# A minibinder against a putative amidase domain

The target is a putative amidase domain-containing protein from Microbacteriaceae.

Target sequence: MLATTKVVASAITFAYTPDPAIEAAKAAAALDASRLASQLDYVETYWNEYNSAQYGVIGGNDCVNFTSQSLIARGWSMDSEWSFSAGGGYSSAWASSTAFNSYLAAHPERATPLTNDQRDQVEVGDVVQFDWDGSGDWDHTGIVTSVDGDTVLYASHTVDNFDQDIDSASAGRIMFWSI

Starting binder sequence: QEFVDKEVSEEELEVMLKIIKEYRRRGRRPRGIVMITPEGTVFELLEELEENTYLFEVIEGNYMTLYRLRLE

Backbone model:
């Protein structure tokens, strides 16, 4: 597995007295990294294979269902406005790009809006939304999977994408939600 | 005190490579990339010093080790 990776390393070792405040900060940072890794592992696993046993497939419009699943994997909890039930019922914010947009706007503790001009603030695991014709309704939702300078890649269902450039299709508006 | 040559165990390298993969997906921004092993060893990527050369902080018990790691 690691046989083809060649490394050259040097090191300095110091005596270290644990500080509870520093330990707590590193534990919090590790939990955040682990939650993001769980979200991205979910997206990589299911972008072209649907988790239909658990979340069904919302026919013709699965983009928010998939995005919502990734947020559950990141550690979000459902609430009365954003939910999917074992019987296959779901709230509008779970399945509609426009309803999900309104939900995030009403919940600043979960997400902060970013415009397309603010790409330097976009991070992996953020939500991207597209309005194809500029009508004011949101048409498509995905998850940012990579950032590199001005290049932002995303994943989605309907159409199934992974590491797709957000500029590969023309859209009237693009926005992000910083998670 | 100066950096001296050091072998990196297979287990340590596996953790460091996972962190580097995430760092690259995040656009090479080091903030918030910490991993803690089941044994309690804390790995943090502090910075990319130059292309493919990484500075890691590894805390294990009462010791902190700074690694300068170059991938070839």
């Amino acid at each position: 597995m690691l046989a083809t990776t060649k490394v050259v390393a040097s090191a300095i070792t110091f005596a270290y007295t644990p500080d509870p405040a520093i330990e707590a900060a590193k534990a919090a940072a590790a939990l955040d990294a682990s939650r993001l890794a769980s979200q991205l592992d979910y997206v990589e696993t299911y972008w072209n294979e649907y988790n239909s046993a658990q979340y069904g497939v919302i026919g013709g419009n699965d983009c928010v269902n998939f995005t919502s699943q990734s947020l559950i994997a990141r550690g979000w909890s459902m609430d009365s406005e954003w939910s999917f039930s074992a019987g296959g019922g779901y709230s509008s914010a779970w399945a509609s790009s426009t309803a999900f947009n309104s939900y995030l706007a009403a919940h600043p503790e979960r997400a902060t809006p970013l415009t397309n001009d603010q790409r330097d603030q976009v991070e992996v695991g953020d939500v991207v939304q597209f309005d194809w014709d500029g009508s004011g309704d949101w048409d498509h939702t995905g998850i940012v999977t990579s950032v590199d300078g001005d290049t932002v890649l995303y994943a989605s269902h309907t159409v199934d994408n992974f590491d797709q450039d957000i500029d590969s299709a023309s859209a009237g508006r693009i926005m992000f939600w910083s998670i | 005190q100066e950096f001296v040559d050091k072998e990196v165990s297979e287990e340590e390298l596996e953790v460091m490579l996972k962190i580097i993969k995430e760092y690259r997906r995040r656009g090479r921004r080091p903030r918030g990339i910490v991993m803690i092993t089941p044994e309690g060893t804390v790995f943090e990527l502090l910075e990319e010093l130059e292309e493919n050369t990484y500075l890691f902080e590894v805390i294990e018990g009462n010791y902190m080790t700074l690694y300068r790691l170059r991938l070839e």

Every structure and every statement about binding here comes from computational prediction, not from measurement.

## The binder's sheet and amino-terminal segment

The first variant carries p.Ile59Val, and its predicted binding is stronger. In the binder's third strand, Ile59 touches target Tyr16 and Lys26, whereas the shorter valine keeps only Tyr16. Binder Leu17 also gains contact with target Leu2, so the benefit may come from a small adjustment in fit. This variant becomes the parent sequence.

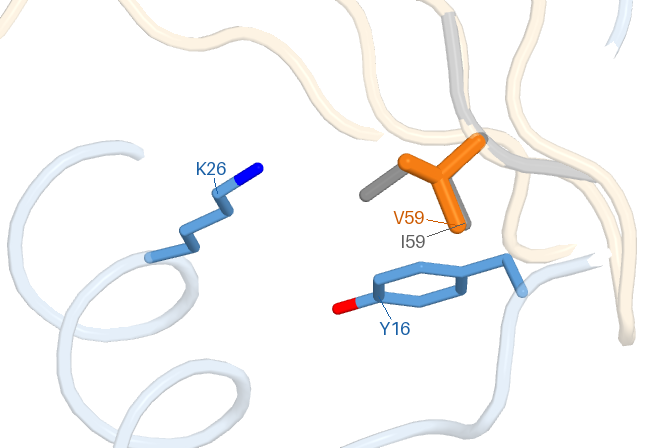
The p.Ile59Val substitution beside target Tyr16 and Lys26, with the old side chain gray, the new one orange and target residues blue. These views use one predicted model apiece and draw its polar contacts as dashes; the text goes by what most predictions agree on, which may be fewer bonds.

Combining p.Asp5Ser with p.Leu13Ala comes out ahead in the prediction. Binder loop position 5 only grazes the target with either residue. In the binder's helix, Leu13 rests against target Leu2 and Val7, which alanine hardly reaches, while binder Arg25 leaves the backbone of target Thr145 and Val147 and settles against Leu40. Neither substitution can be credited alone, and both are carried forward.

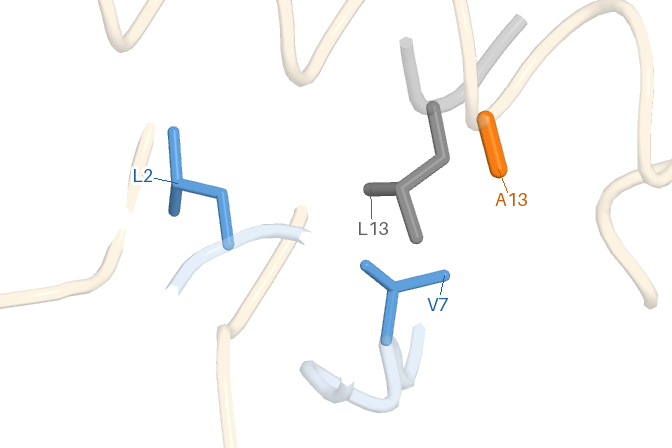
The p.Leu13Ala substitution with target Leu2 and Val7.

With p.Phe3Thr and p.Gly32Phe, predicted binding is greatly reduced. Binder Phe3 covers target Ser10 through Ile12, but threonine sits by Ile12 and Phe14, and the neighboring backbone hydrogen bonds slip two residues along the target strand. The phenylalanine at loop position 32 finds no lasting contact. The ring at position 3 may help hold the segment in register, though either substitution could be responsible.

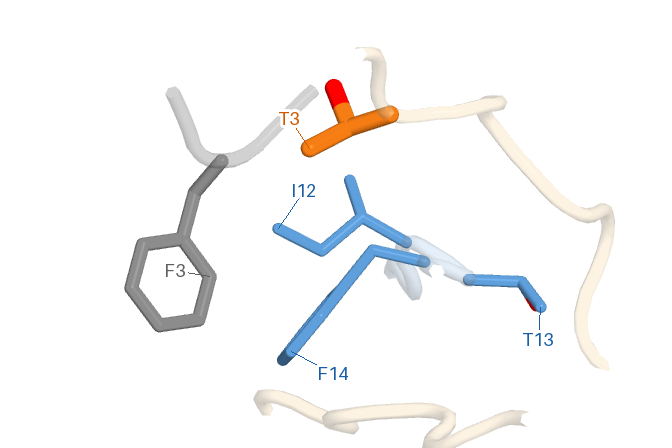
The p.Phe3Thr substitution near target Ile12, Thr13 and Phe14, with the old binder overlaid on the new pose.

The variant with p.Gln1Arg and p.Met64Phe is expected to be a weaker binder. Arginine stays against target Ile12 but lacks glutamine's hydrogen bond to the backbone of target Thr13. In the binder's fourth strand, phenylalanine reproduces methionine's contacts with target Phe14 and Tyr16. Farther away, binder Arg25 loses target Leu40 and Asp41, so the cost may not be local.

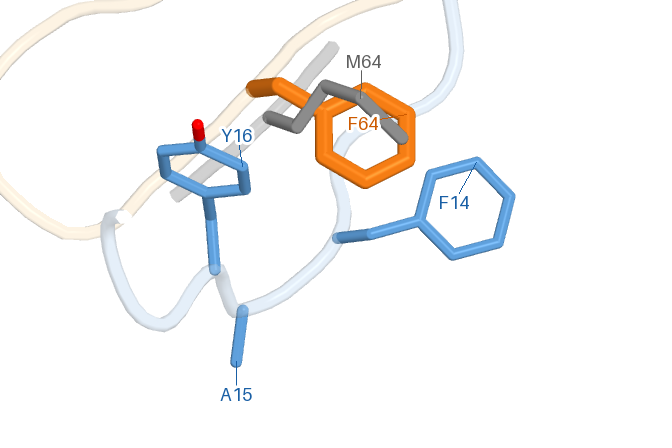
The p.Met64Phe substitution with target Phe14, Ala15 and Tyr16.

## The end of the helix and the adjoining strands

Predicted binding improves with p.Arg26Val and p.Tyr63Val. Near the end of the binder's helix, valine keeps arginine's contact with target Leu36 and adds Val124, plausibly because a compact nonpolar group suits this hydrophobic patch. Binder Arg29 gains a salt bridge to target Asp32, while strand position 63 largely gives up its packing against target Thr13. The two effects cannot be separated, and the pair enters the parent sequence.

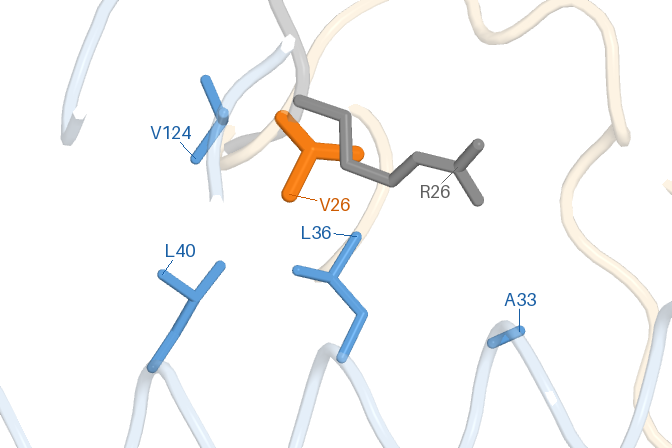
The p.Arg26Val substitution among target Ala33, Leu36, Leu40 and Val124.

After p.Val4Ile, predicted binding is essentially unchanged. This binder loop residue hydrogen-bonds to target Ala11 through its backbone, which either side chain allows. The parent sequence keeps valine.

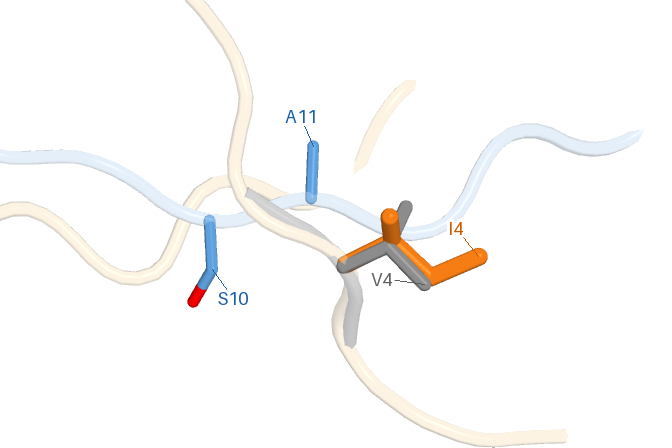
The p.Val4Ile substitution beside target Ser10 and Ala11.

Pairing p.Arg25Glu with p.Ile36Val comes out far behind in the prediction. In the parent sequence, helix residue Arg25 forms salt bridges with target Asp41 and Glu44, lies against Leu40 and hydrogen-bonds to the backbone of Ala37. Glutamate, probably repelled by this acidic patch, meets target Gln121 instead. Position 36, in the binder's first strand, moves from target Ala27 and Ala30 to Ala25 and Ala29. The whole binder appears to shift, and either substitution may contribute.

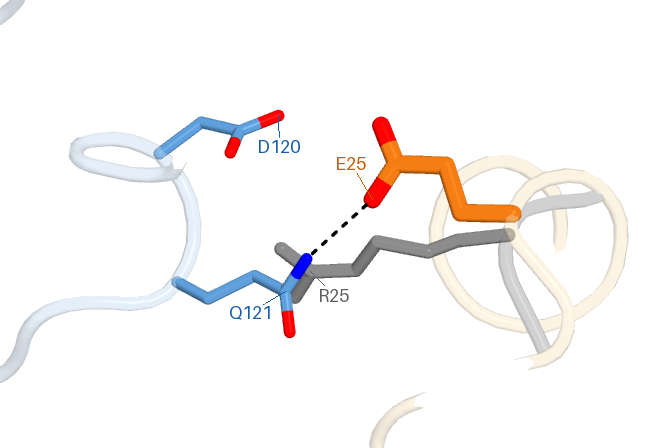
The p.Arg25Glu substitution near target Asp120 and Gln121, with the old binder overlaid on the new pose.

For p.Arg25Lys with p.Arg68Phe, predicted binding is much weaker. Lysine preserves the positive charge facing target Asp41 and Glu44, and strand residue Arg68 pairs with target Ser10 through its backbone, so both might seem tolerable. Yet the variant cannot be placed reliably on the target, leaving no new contacts to interpret.

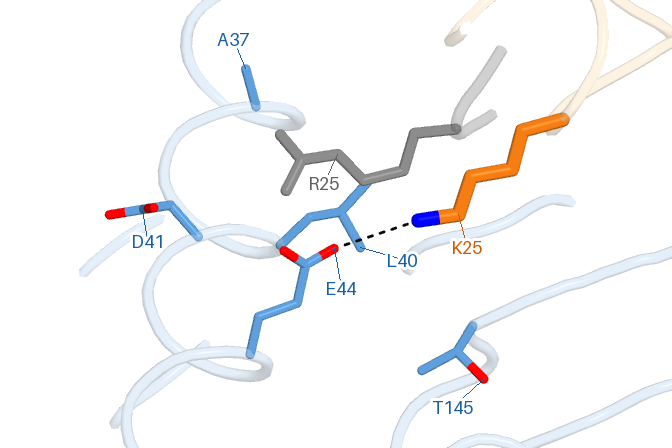
The p.Arg25Lys substitution with target Ala37, Leu40, Asp41, Glu44 and Thr145.

A variant bearing p.Glu2Trp and p.Val34Leu is expected to be a far weaker binder. Loop residue Glu2 only brushes the target, whereas Val34, in the binder's first strand, sits against target Ala29 and Ala30. Such small residues let a helix approach closely, so leucine could crowd it. However, no trustworthy pose emerges, and the tryptophan could equally be the cause.

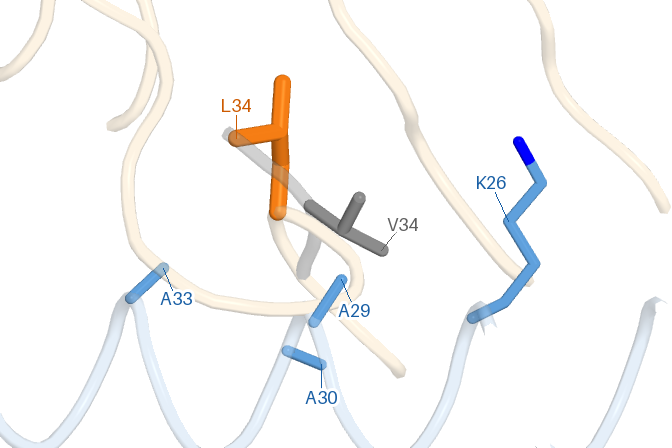
The p.Val34Leu substitution near target Lys26, Ala29, Ala30 and Ala33, with the variant overlaid on the earlier design's pose.

## Along the target's amino-terminal strand

The substitution p.Leu66Ile leaves predicted binding about the same. In the binder's fourth strand, both isomers pair with the backbone of target Ile12 and lean on Phe14, so the branching of the side chain seems to matter little.

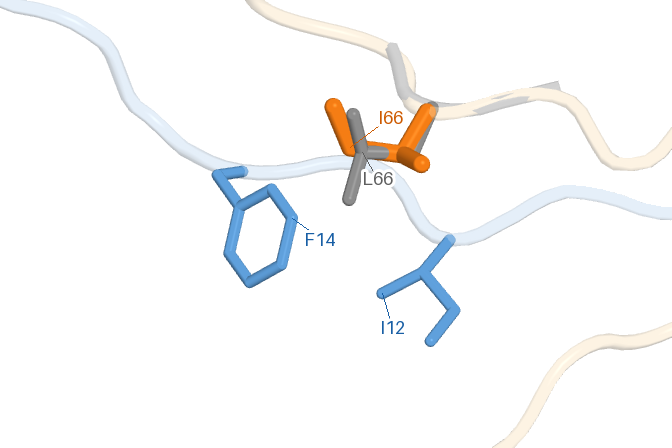
The p.Leu66Ile substitution with target Ile12 and Phe14.

With p.Leu66Tyr, the prediction comes out level with the parent sequence. The ring keeps the same contacts, and binder Thr65 regains a hydrogen bond to target Thr13 without evident benefit. The site appears to accept varied bulky side chains, and Leu66 stays.

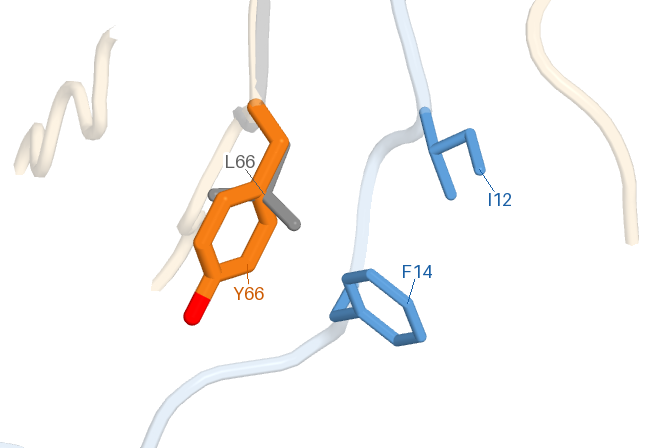
The p.Leu66Tyr substitution with target Ile12 and Phe14.

Together, p.Lys6Gln and p.Glu44Asp sharply reduce predicted binding. At binder loop position 6, glutamine keeps the backbone bond to target Ala9 and the packing on Ala11, and adds Ser10. In the binder's second strand, aspartate still forms a salt bridge with target Lys26. These largely preserved contacts do not explain the drop.

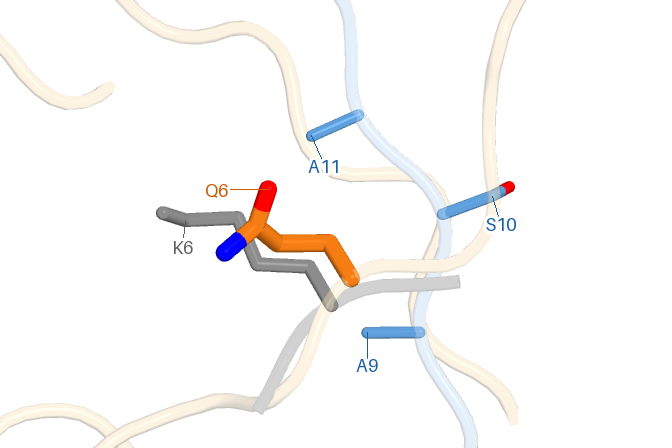
The p.Lys6Gln substitution beside target Ala9, Ser10 and Ala11.

## The target's charged helical surface and flanking strand

On its own, p.Arg25Lys comes out far behind in the prediction, and the binder has no dependable pose. This substitution is therefore enough to account for its earlier result alongside p.Arg68Phe. Positive charge alone seems insufficient: arginine's broad guanidinium group can probably engage target Asp41, Glu44 and the Ala37 backbone together in a way that lysine's amine cannot.

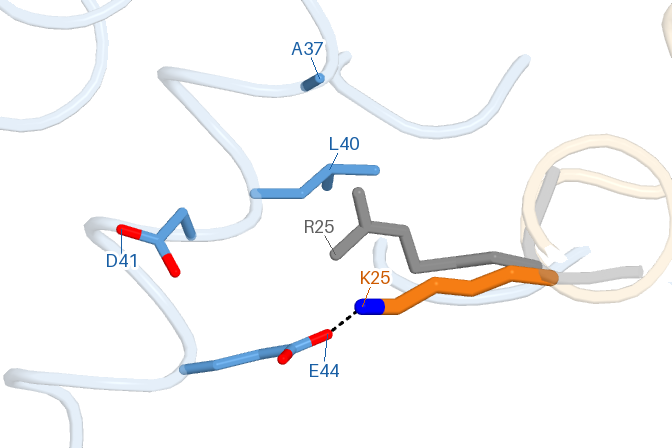
The p.Arg25Lys substitution with target Ala37, Leu40, Asp41 and Glu44.

Predicted binding is far weaker with p.Arg25His and p.Met64Ala. Histidine is shorter than arginine and mostly neutral, a likely mismatch for the target's acidic patch, while alanine removes most of the side chain that lies against target Phe14 and Tyr16. The placement is too uncertain to show either effect directly.

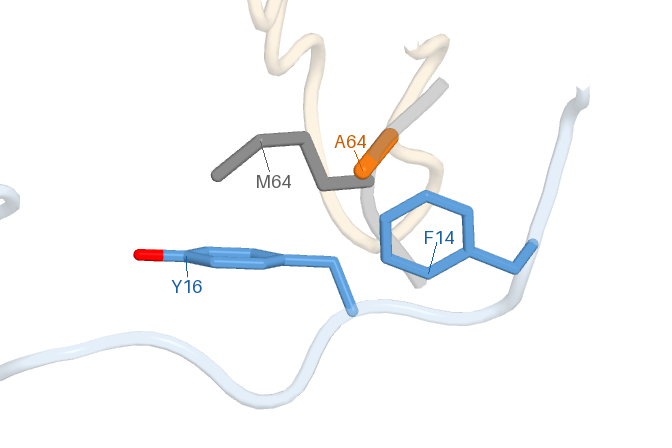
The p.Met64Ala substitution with target Phe14 and Tyr16.

The single substitution p.Lys6Asp gives what is expected to be a much weaker binder. Binder Lys6 pairs with the backbone of target Ala9 and lies over Ala11, but aspartate makes no stable contact. Binder Phe3 and Val4 lose their hold on target Ala11 too. Aspartate is short and poorly suited to extended strands, which may loosen the whole segment.

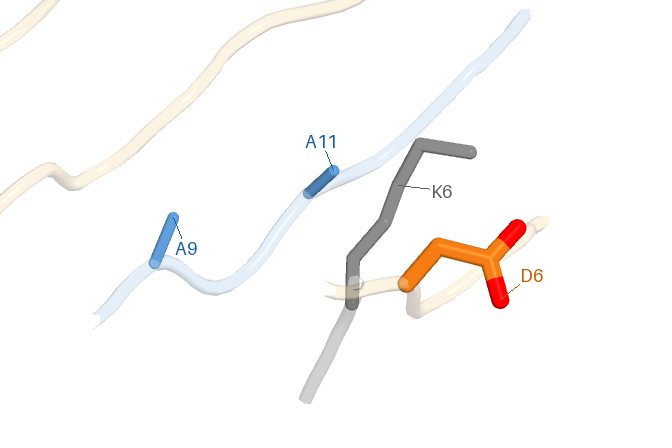
The p.Lys6Asp substitution near target Ala9 and Ala11.

Introducing p.Phe3Glu and p.Val4Met reduces predicted binding. Glutamate keeps target Ile12 but loses the ring's contacts with Ser10 and Ala11, while methionine preserves the backbone bond to Ala11. As with threonine, a smaller polar residue at binder position 3 may cover this strand less well, although neither was tested alone.

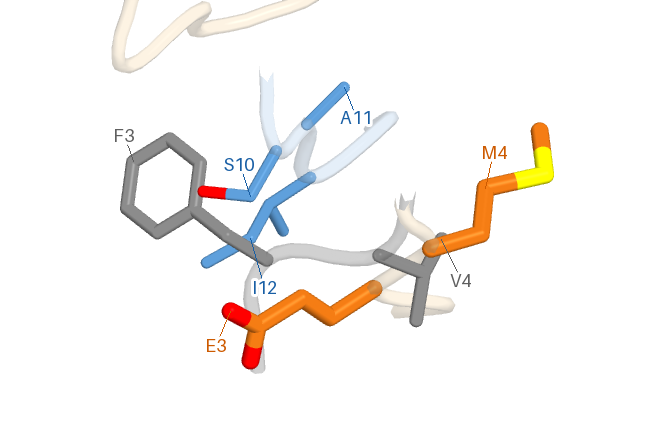
The p.Phe3Glu and p.Val4Met substitutions along target Ser10, Ala11 and Ile12.

The combination of p.Val26Ala and p.Leu71Lys falls far behind in the prediction. Alanine loses valine's packing against target Leu36 and Val124, and binder Arg25 comes away from target Ala37 and Leu40. Near the end of the binder's fourth strand, lysine gives up leucine's contact with target Thr5 and only skims Lys6 and Val7. Lost hydrophobic packing at either site could unsettle the pose.

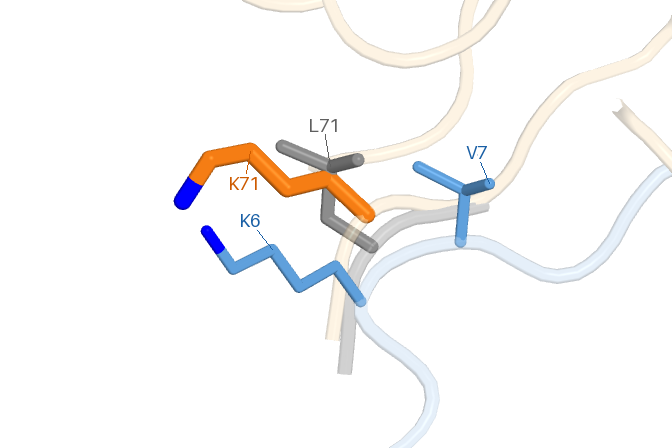
The p.Leu71Lys substitution near target Lys6 and Val7, with the old binder overlaid on the new pose.

With p.Glu44Ile, predicted binding is weaker. Binder Glu44 forms a salt bridge with target Lys26, whereas isoleucine can only rest against it. Binder Glu57 picks up a salt bridge to that lysine, but binder Val26 loses target Val124 and binder Arg29 loses target Asp32. The glutamate may thus help position the binder as well as pair the charge.

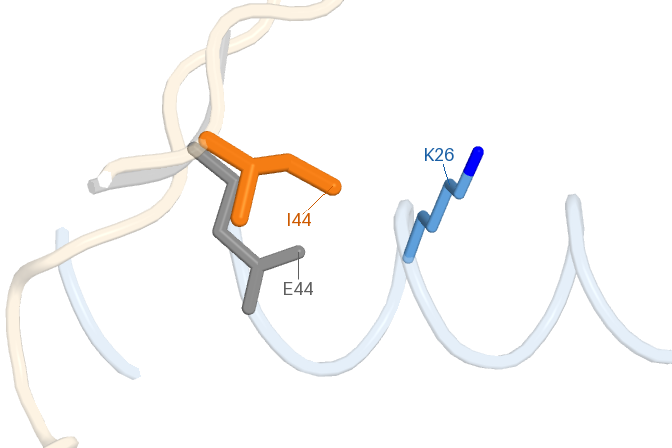
The p.Glu44Ile substitution facing target Lys26.

## The whole interface

The best design carries p.Asp5Ser, p.Leu13Ala, p.Arg26Val, p.Ile59Val and p.Tyr63Val. Its predicted binding is much stronger than that of the starting binder, and its interface is modelled with confidence.

Final binder sequence: QEFVSKEVSEEEAEVMLKIIKEYRRVGRRPRGIVMITPEGTVFELLEELEENTYLFEVVEGNVMTLYRLRLE

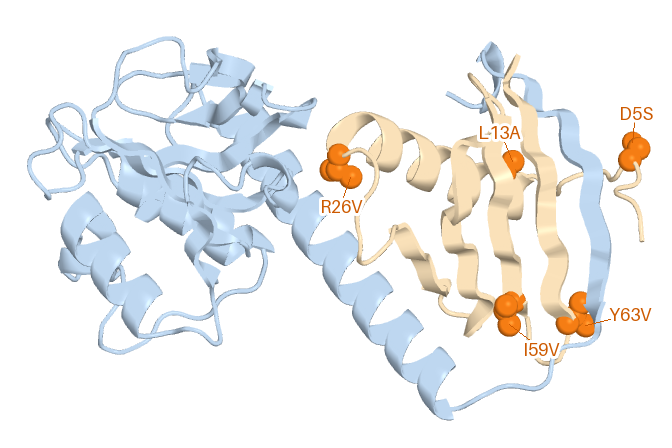
The final complex, with the target pale blue, the binder pale orange and side chains that differ from the start as orange spheres.

The predictions favor a binder that pairs backbone to backbone with the target stretch from Lys6 to Tyr16, using its fourth strand and amino-terminal segment. Here they favor lysine over aspartate at binder position 6 and, less certainly, Gln1, Phe3, Met64 and Leu71. Position 4 tolerates valine or isoleucine, and position 66 leucine, isoleucine or tyrosine.

Against the target's helical surface, the clearest preference is for arginine at binder position 25, facing target Asp41 and Glu44. Binder Glu44 complements target Lys26, and binder Arg29 and Arg31 meet target Asp32 and Glu123. Compact hydrophobic residues fill the spaces between: binder Val26 on target Leu36 and Val124, binder Val34 and Ile36 on the target's alanines, and binder Val59 on target Tyr16.

The predictions argue against replacing binder Arg25, even with lysine, placing aspartate at position 6, or making position 44 hydrophobic. Paired substitutions also suggest avoiding polar residues at position 3, alanine at 26 and extra bulk at 34, though these remain untested individually.